Stepwise mutation of a nanobody against an alphaproteobacterial lipoprotein

The target was a lipoprotein from Alphaproteobacteria, possibly a single domain of it: MEIAMKPYAAIALFTALSIIAGCAPSQERFLAAREVLRGSEKARQYALSACVKKLSSAKDLKAGAILMDTSEKRAPRLACSRIVEAIRSRRLQYSDLVKLEQGRITPEMVKMIQGR

The starting nanobody, numbered sequentially along its chain, was: DVQLVESGGGLVQAGGSLGLSCAASGTIFRIIVMGWYRQAPGKQREMVATSILGVLTKYADSAKGRFTISRDNAKNTVYLQMNSLKPEDTAVYYCNYLIVTASGNINEYWGQGTQVTVSS

This is the structural model for those sequences.
């Protein structure tokens, strides 16, 4: 079943996929995605589903699985749920995305992905 | 705590080679990331190469094919072999470690930097 996406769900989805790809969206798009995720359970579910679909096809899940102490099969859903929640809750800041775009992994990013 | 010791910088002619090293010492439970970054005057610090948990290696596009990151886990040391150097590789090079300490904290450490200068 194709997801019939509302404009606000598309914003949340695009932002999540950009973060997974290591690309920083614009600050405006990131902040809009945060507000959409805060205000809509449907948007959270769409973003989660799309993130899981994208990450499940990724070829470099091993590092993430090790960090999360889980299997490569289970890692996409676990990572995606934590990323979406971190955006919604303001734990993940735009400055973190800029650092990720520069190839940098911070202590706070590791704690976030570990559920700590 | 943890200290980083960088070495290997210097002056080299274009087309030449240099090896950098960075050793971590102190109370280390696990090293998550070992990496090299560089910063040229007036530019932002940029990633050159990283090794993540020994299972994922990433290079900047400008470094691919010329630079090689490697590690000696017994010595907690990361290396950067730089070949076919160009004047645009001139920068201060910094090692960067992301480490789980014995207390379970996750900390980021940076070296003080070593100058690499490539003359034309």
């Amino acid at each position: 079943m194709e997801i019939a996406m509302k404009p606000y769900a598309a914003i949340a989805l695009f932002t999540a996929l950009s973060i997974i790809a290591g690309c920083a969206p614009s600050q405006e798009r990131f902040l809009a995605a945060r507000e959409v995720l805060r205000g809509s359970e449907k948007a959270r579910q769409y973003a989660l589903s799309a993130c899981v679909k994208k990450l499940s096809s990724a070829k470099d899940l091993k590092a993430g699985a090790i960090l999360m102490d889980t299997s490569e099969k289970r890692a996409p859903r676990l990572a995606c749920s934590r990323i979406v929640e971190a955006i919604r809750s303001r734990r993940l800041q735009y400055s973190d995305l800029v650092k990720l775009e520069q190839g940098r992994i911070t202590p706070e990013m590791v704690k976030m992905i570990q559920g700590r | 705590d943890v200290q980083l010791v960088e070495s290997g910088g210097g002056l080299v002619q274009a087309g030449g080679s240099l090896g950098l090293s960075c050793a971590a010492s102190g109370t280390i439970f696990r090293i998550i990331v070992m990496g090299w970054y560089r910063q040229a005057p007036g530019k932002q610090r940029e990633m050159v190469a990283t090794s993540i948990l020994g299972v994922l290696t990433k290079y900047a596009d400008s470094a691919k094919g010329r630079f090689t990151i490697s590690r000696d886990n017994a010595k907690n040391t990361v290396y950067l072999q730089m070949n076919s150097l160009k004047p645009e590789d001139t920068a201060v090079y910094y090692c960067n470690y992301l480490i789980v300490t014995a207390s379970g904290n996750i900390n980021e450490y940076w070296g003080q930097g070593t100058q690499v200068t490539v003359s034309s």

All structures and effects on binding reported here were computed by a prediction model, and none was measured in the laboratory.

1. With Leu98→Tyr, the binder was predicted to bind the target far less tightly than the starting design. Leu98, in CDR3, had rested against the target's Ile105, Thr106 and Pro107, whereas the tyrosine variant could not be placed with confidence. A rigid ring with a polar tip may have been too bulky for this largely nonpolar patch. The starting design remained the current lead.

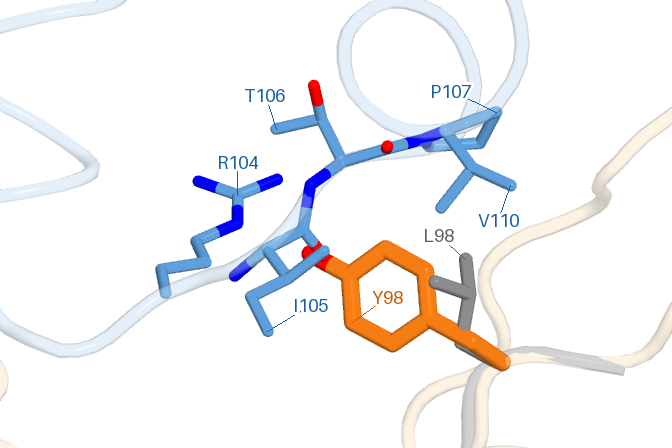
Leu98→Tyr overlaid on the earlier pose near target Ile105, Thr106 and Pro107, with the old side chain gray, the new one orange and target residues blue. These views use one predicted model apiece and draw its polar contacts as dashes; the description keeps to bonds found in a majority of the models.

2. Leu56→Arg/Gly104→Glu likely made the binder neither tighter nor looser than the current lead. In CDR2, Leu56 had lain against the target's Asp60; arginine formed a salt bridge with it and touched target Lys59, while the binder's Lys58 also paired with Asp60. Glu104, in CDR3, kept the glycine's backbone hydrogen bond to target Arg116. Exposed salt bridges often barely repay the cost of displacing water, which may explain the unchanged result. Neither mutation was kept.

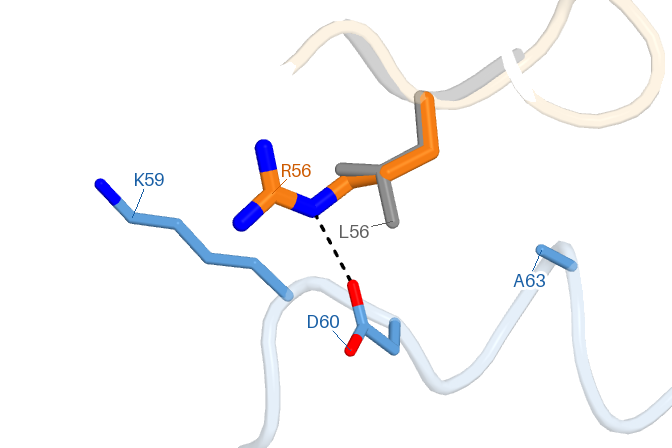
Leu56→Arg beside target Lys59, Asp60 and Ala63.

3. The binder bearing Ile106→Leu was predicted to underperform the current lead. Either side chain at this CDR3 position contacted Pro107 and Val110 on a target helix, but the binder's Val55 lost its contact with target Ile66. Since the two isomers are similarly hydrophobic, the result suggested that shape mattered, with isoleucine's branch near the backbone perhaps seating the loop better. Ile106 was retained.

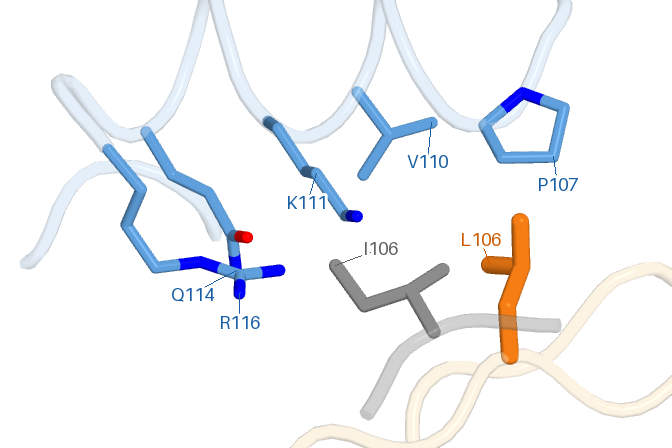
Ile106→Leu among target Pro107, Val110, Lys111, Gln114 and Arg116.

4. For the variant Ile52→Tyr/Glu108→Ser, predicted affinity fell sharply, and no reliable complex emerged. Ile52, in CDR2, had met the target's Ile105, and Glu108, in CDR3, had formed a salt bridge with target Arg104 and touched Pro107. Tyrosine may have crowded the first site, and serine lacked the charge for the second, but their effects could not be separated. Both were discarded.

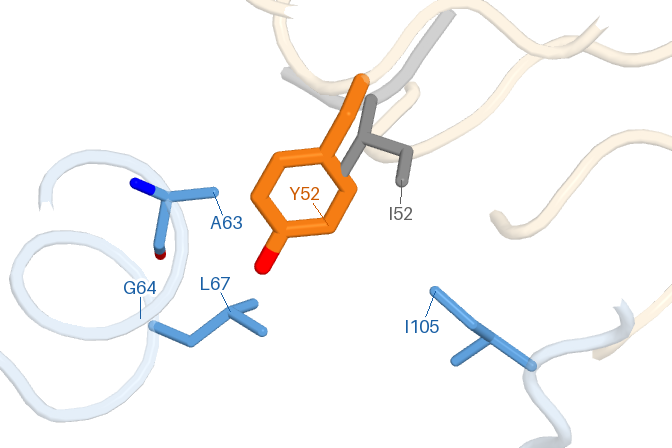
Ile52→Tyr superposed on the earlier pose, with target Ala63, Gly64, Leu67 and Ile105.

5. With Leu56→Phe/Glu108→Asp in place, modelled binding was much weaker than for the current lead, and the binder's position became uncertain. Phenylalanine offered no charge to complement target Asp60, the leucine's neighbour. Aspartate kept the charge of Glu108 but, being one carbon shorter, may not have reached target Arg104. This step and the previous one both hinted that Glu108 mattered in the starting pose, although neither isolated it. The lead was unchanged.

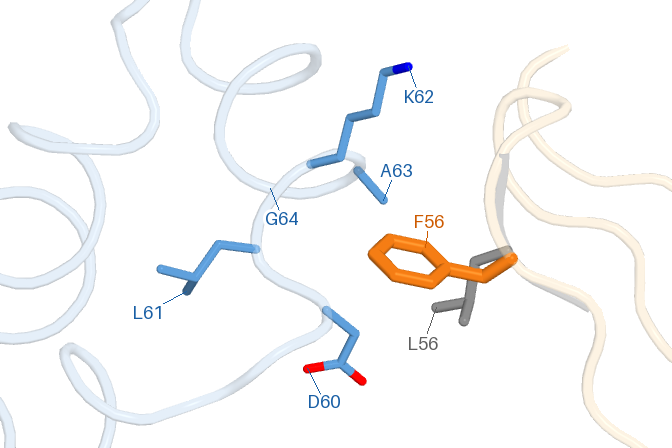
Leu56→Phe set onto the earlier pose beside the target stretch from Asp60 to Gly64.

6. With Val55→Ile, the binder appeared in the model to bind more tightly. The pose shifted: Val55, in CDR2, had contacted the target's Lys62, Ala63 and Ile66, whereas isoleucine only grazed target Leu55, Ala58, Asp60 and Leu61. Arg30, in CDR1, now lay against target Ile66 and Leu67 and formed a salt bridge with Asp69. In exchange, the binder's Tyr37 lost its hydrogen bond to target Gly103 and its contact with Arg104, and Ile52 left target Ile105. The gain probably came from this rearrangement more than from the isoleucine's own faint contacts. The variant became the current lead.

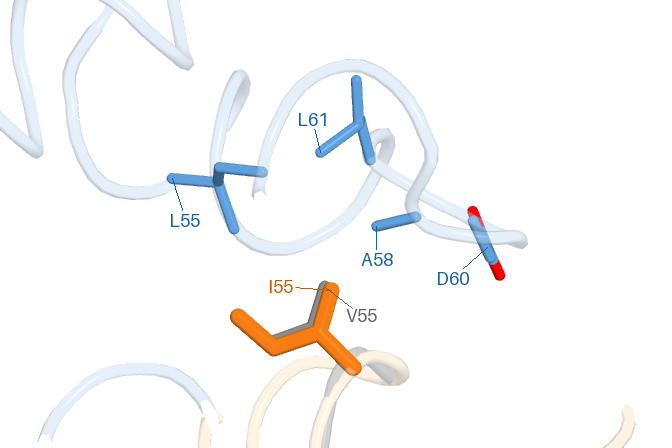
Val55→Ile near target Leu55, Ala58, Asp60 and Leu61, with the old binder overlaid on the new pose.

7. Leu98→Tyr, applied to the new lead, likely made it a far looser binder. Leu98 now only brushed the target's Ile105, yet tyrosine again left the model without a credible complex. A light contact evidently did not guarantee room for an aromatic ring, which may also have disturbed the binder's own packing. The mutation was dropped.

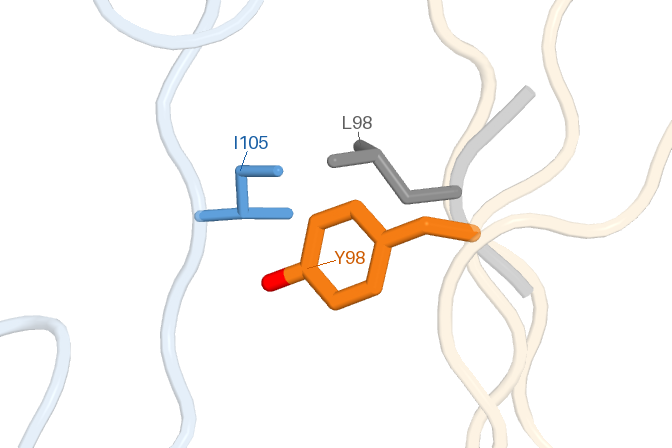
Leu98→Tyr next to target Ile105.

8. The binder bearing Lys58→His/Leu98→Met was predicted to outperform the current lead. Lys58, in CDR2, had hydrogen-bonded to the backbone of target Gly22 and lain against Gly22, Glu101 and Gly103. Histidine kept that bond and the latter two contacts, and added a bond to the backbone of target Leu100. Methionine settled against target Ile105, which leucine had scarcely reached. The binder's Ile52 returned to Ile105 and left Gly103, while Arg30 lost target Leu67. Histidine's two ring nitrogens plausibly suited the exposed backbone, and methionine's flexibility the nonpolar surface, but the credit could not be divided. Both were carried forward in the new lead.

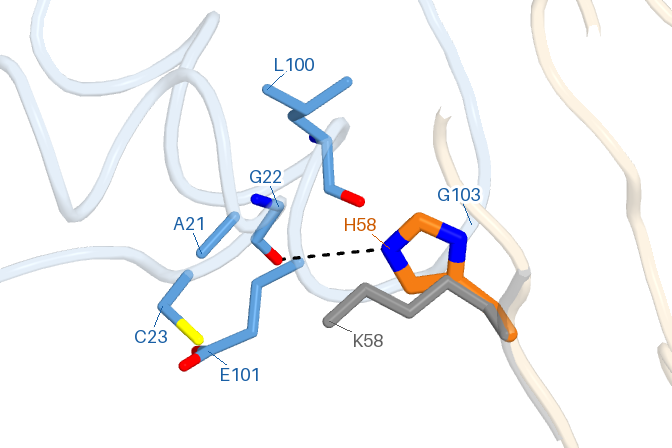
Lys58→His among target Ala21, Gly22, Cys23, Leu100, Glu101 and Gly103.

9. For the variant Ile32→Met, computed affinity dropped steeply relative to the current lead. Ile32, in CDR1, had rested on the target's Val110, and with methionine no dependable pose was found. Hydrophobicity alone therefore seemed insufficient here; a compact, branched side chain may have held the contact better than a long, mobile one. Ile32 stayed.

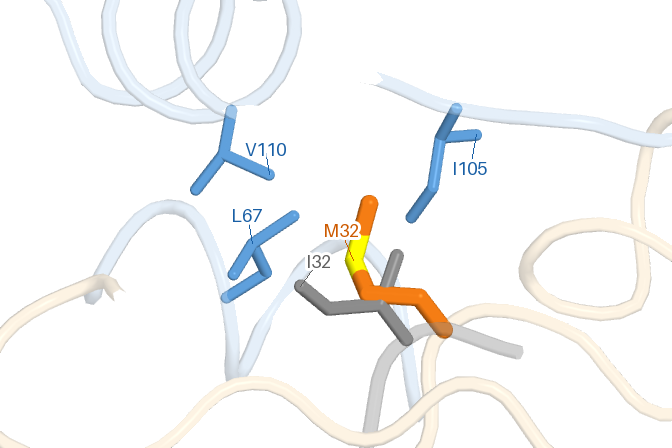
Ile32→Met with target Leu67, Ile105 and Val110.

10. With Ile31→Phe/Ile106→Tyr in place, predicted binding was far weaker. Ile31, in CDR1, had just reached the target's Ala63, and phenylalanine found no stable partner. Tyr106 kept target Pro107 and Val110 and hydrogen-bonded to the backbone of Ile105, but gave up Lys111. The binder's Ile32 moved from target Val110 to Leu67, and Ile52 gained target Gly103; Ile55 lost target Leu55, and Gly104 lost its bond to target Arg116. One or both rings apparently unsettled more than the new contacts repaid, and the pair was rejected.

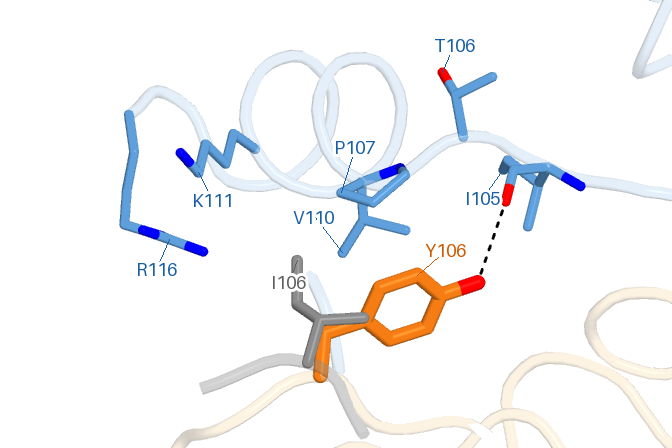
Ile106→Tyr beside target Ile105, Pro107, Val110, Lys111 and Arg116.

11. With Arg30→Tyr/Leu53→His, the binder was expected to bind much less tightly, and its placement was unresolved. Arg30 had touched the target's Ile66, hydrogen-bonded to its backbone and paired with Asp69. Leu53, in CDR2, had covered Ala63 and Leu67 on the same target helix. Tyrosine could not form the salt bridge, and histidine brought polarity to a nonpolar face, so either could have been responsible. Neither was adopted.

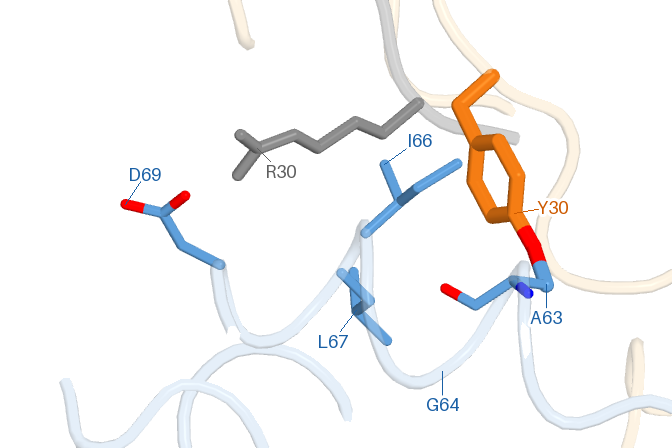
Arg30→Tyr near target Ala63, Ile66, Leu67 and Asp69.

12. Thr50→Ile likely made the binder far looser than the current lead. Thr50, in CDR2, had hydrogen-bonded to the backbone of Gly103 in a target loop, and the isoleucine variant had no well-defined pose. Isoleucine preserves threonine's branching but replaces the hydroxyl with a larger nonpolar group, so this single mutation pointed to a need for a small hydrogen-bonding side chain. Thr50 was kept.

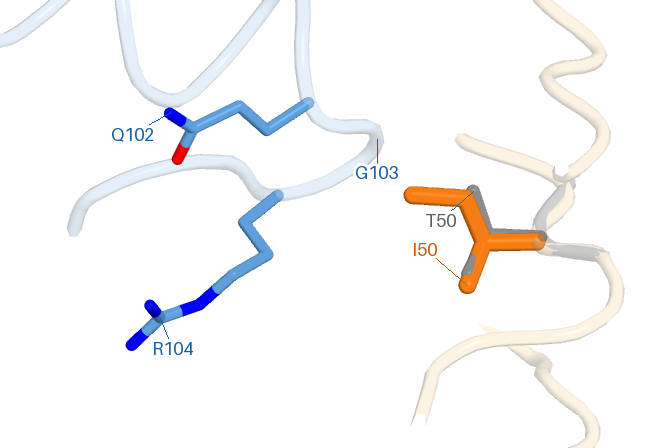
Thr50→Ile overlaid on the earlier pose at target Gln102, Gly103 and Arg104.

13. The binder bearing Met98→Ile was predicted to underperform the current lead by a wide margin. Isoleucine reached the target's Thr106 and Val110 as well as Ile105, but the pose shifted. The binder's Ile32, Tyr37 and Met47 gained contacts with target Leu67, Arg104 and Gly103, respectively. Meanwhile Arg30 lost its packing against target Ile66 and its salt bridge with Asp69, and Thr50 lost its bond to Gly103. Branching close to the backbone, absent from leucine and methionine, may have pushed the binder off these polar anchors. Met98 remained.

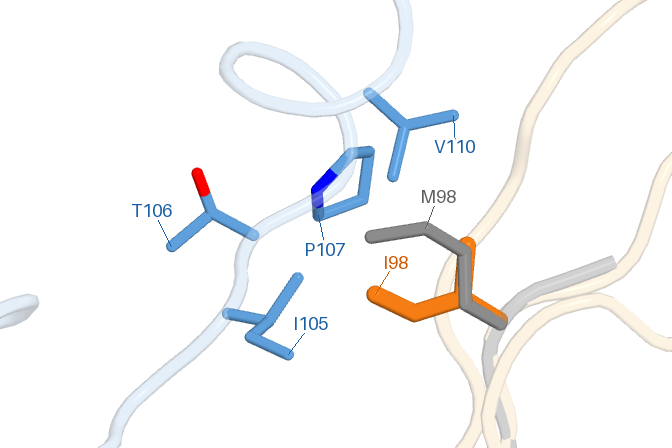
Met98→Ile with target Ile105, Thr106, Pro107 and Val110, the old binder superposed on the new pose.

14. For the variant Leu53→Pro/Gly54→Asp, predicted affinity decreased greatly, and the model settled on no clear complex. Proline removed the leucine that covered target Ala63 and Leu67 and would have constrained the CDR2 backbone. Aspartate replaced a flexible glycine that had skimmed target Asp60, potentially bringing like charges together. Either could have disrupted the loop, and both were set aside.

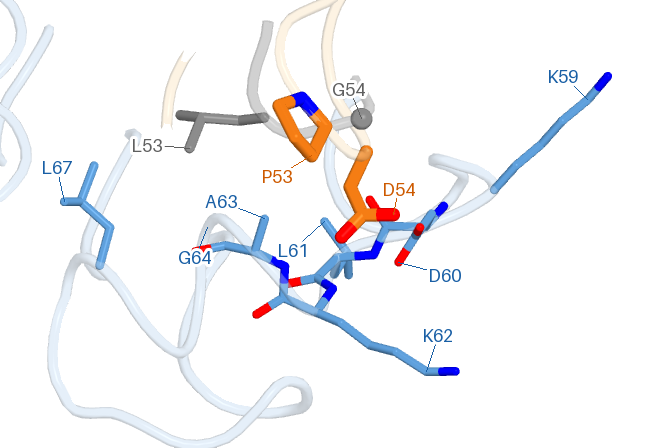
Leu53→Pro/Gly54→Asp placed on the earlier pose, with target Asp60, Ala63 and Leu67 among the residues drawn.

15. With Leu53→Asp/Gly54→Arg in place, computed binding was again far weaker, with no trustworthy pose. Arginine might in principle have paired with target Asp60, but aspartate put a charge where leucine had met the nonpolar Ala63 and Leu67. As both charges at position 54 had accompanied a poor result, loss of the leucine, the glycine or both seemed a likelier cause than repulsion alone. The lead stood.

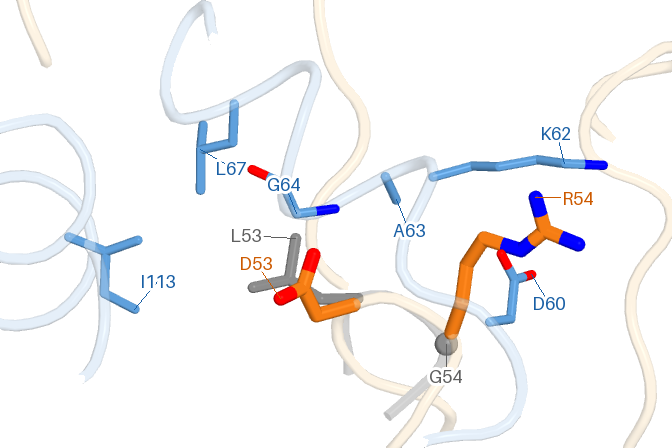
Leu53→Asp/Gly54→Arg overlaid on the earlier pose near target Asp60, Ala63, Leu67 and Ile113.

16. With Arg30→Trp/Thr50→Tyr, the binder appeared to bind far less tightly in the prediction, which could not locate it reliably. Tryptophan had no charge to offer target Asp69. Tyrosine retained a hydroxyl, but probably held it too far out to reproduce threonine's bond to target Gly103. Replacing Thr50 alone had already been damaging, so this step said little about Arg30 itself. Neither mutation was retained.

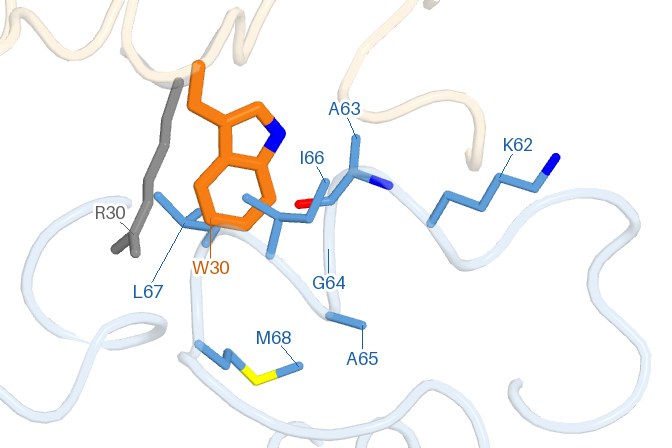
Arg30→Trp set onto the earlier pose along the target stretch from Lys62 to Met68.

17. Thr50→Asp/Leu53→Glu likely made the binder much looser than the current lead, and no convincing arrangement was obtained. Aspartate is small and polar but, unlike threonine, normally cannot donate a hydrogen bond, which the backbone of target Gly103 may have required. Glutamate placed a charge against target Ala63 and Leu67. The two effects were confounded, and the pair was discarded.

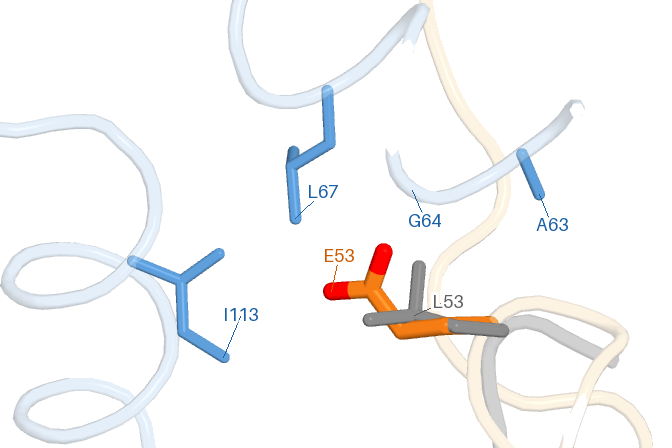
Leu53→Glu superposed on the earlier pose, with target Ala63, Gly64, Leu67 and Ile113.

18. The binder bearing Leu53→Asp/Ile106→Glu was predicted to fall far short of the current lead, and its binding mode was left undetermined. The mutations introduced acids at two hydrophobic contacts, Leu53 on target Ala63 and Leu67, and Ile106 on target Pro107, Val110 and Lys111. Any attraction between glutamate and Lys111 was presumably outweighed by the loss of nonpolar packing at one or both sites. Neither was carried forward.

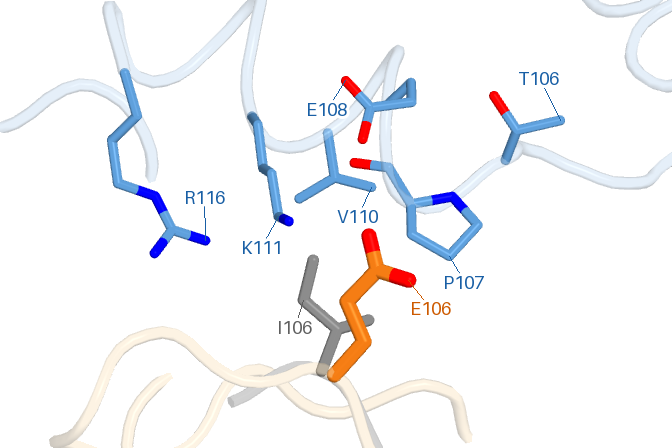
Ile106→Glu overlaid on the earlier pose near target Pro107, Val110, Lys111 and Arg116.

The best design overall was that of step 8, which carried Val55→Ile/Lys58→His/Leu98→Met. It had a confidently modelled interface and was predicted to bind far better than the starting nanobody.

Its sequence was: DVQLVESGGGLVQAGGSLGLSCAASGTIFRIIVMGWYRQAPGKQREMVATSILGILTHYADSAKGRFTISRDNAKNTVYLQMNSLKPEDTAVYYCNYMIVTASGNINEYWGQGTQVTVSS

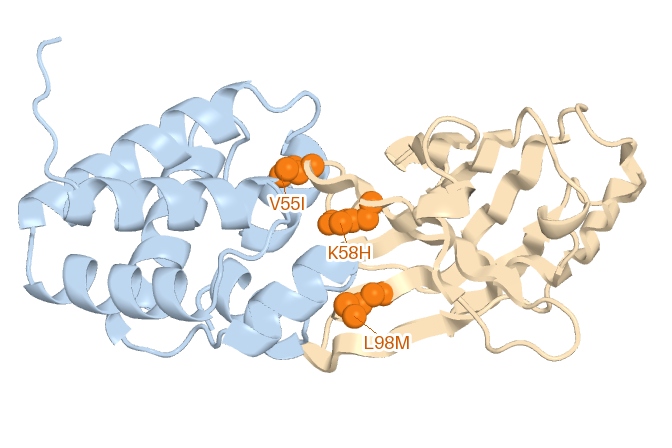
The final complex, with the target pale blue, the binder pale orange and the side chains that differ from the start as orange spheres.

Taken together, the predictions favored a binder that covered the target's nonpolar patches with well-fitted aliphatic side chains. Ile52 and Met98 met target Ile105, Ile32 and Ile106 engaged the helix bearing Val110, and Leu53 covered target Ala63 and Leu67. Ile55 reached target Leu55, while Leu56 lay against target Ala21, Gly22 and Leu100. Shape mattered, since even conservative replacements at binder positions 32, 98 and 106 lowered predicted binding.

Around this core, the predictions favored polar groups able to reach the target's backbone: a small hydroxyl at Thr50 for Gly103, His58 for Gly22 and Leu100, and a long cation at Arg30 for Ile66 and the side chain of Asp69. The backbone of the binder's Gly104 bonded to target Arg116, and the framework residue Asn73, never varied, bonded to target Asp60. The changes to avoid were tyrosine or isoleucine at binder position 98 and isoleucine at position 50. Aromatic rings at positions 30, 31, 50, 52, 56 and 106, and polar residues or proline in place of Leu53, were also disfavored, though only ever tested in pairs. Extra salt bridges or additional contacts did not by themselves improve predicted binding, least of all when existing anchors were lost.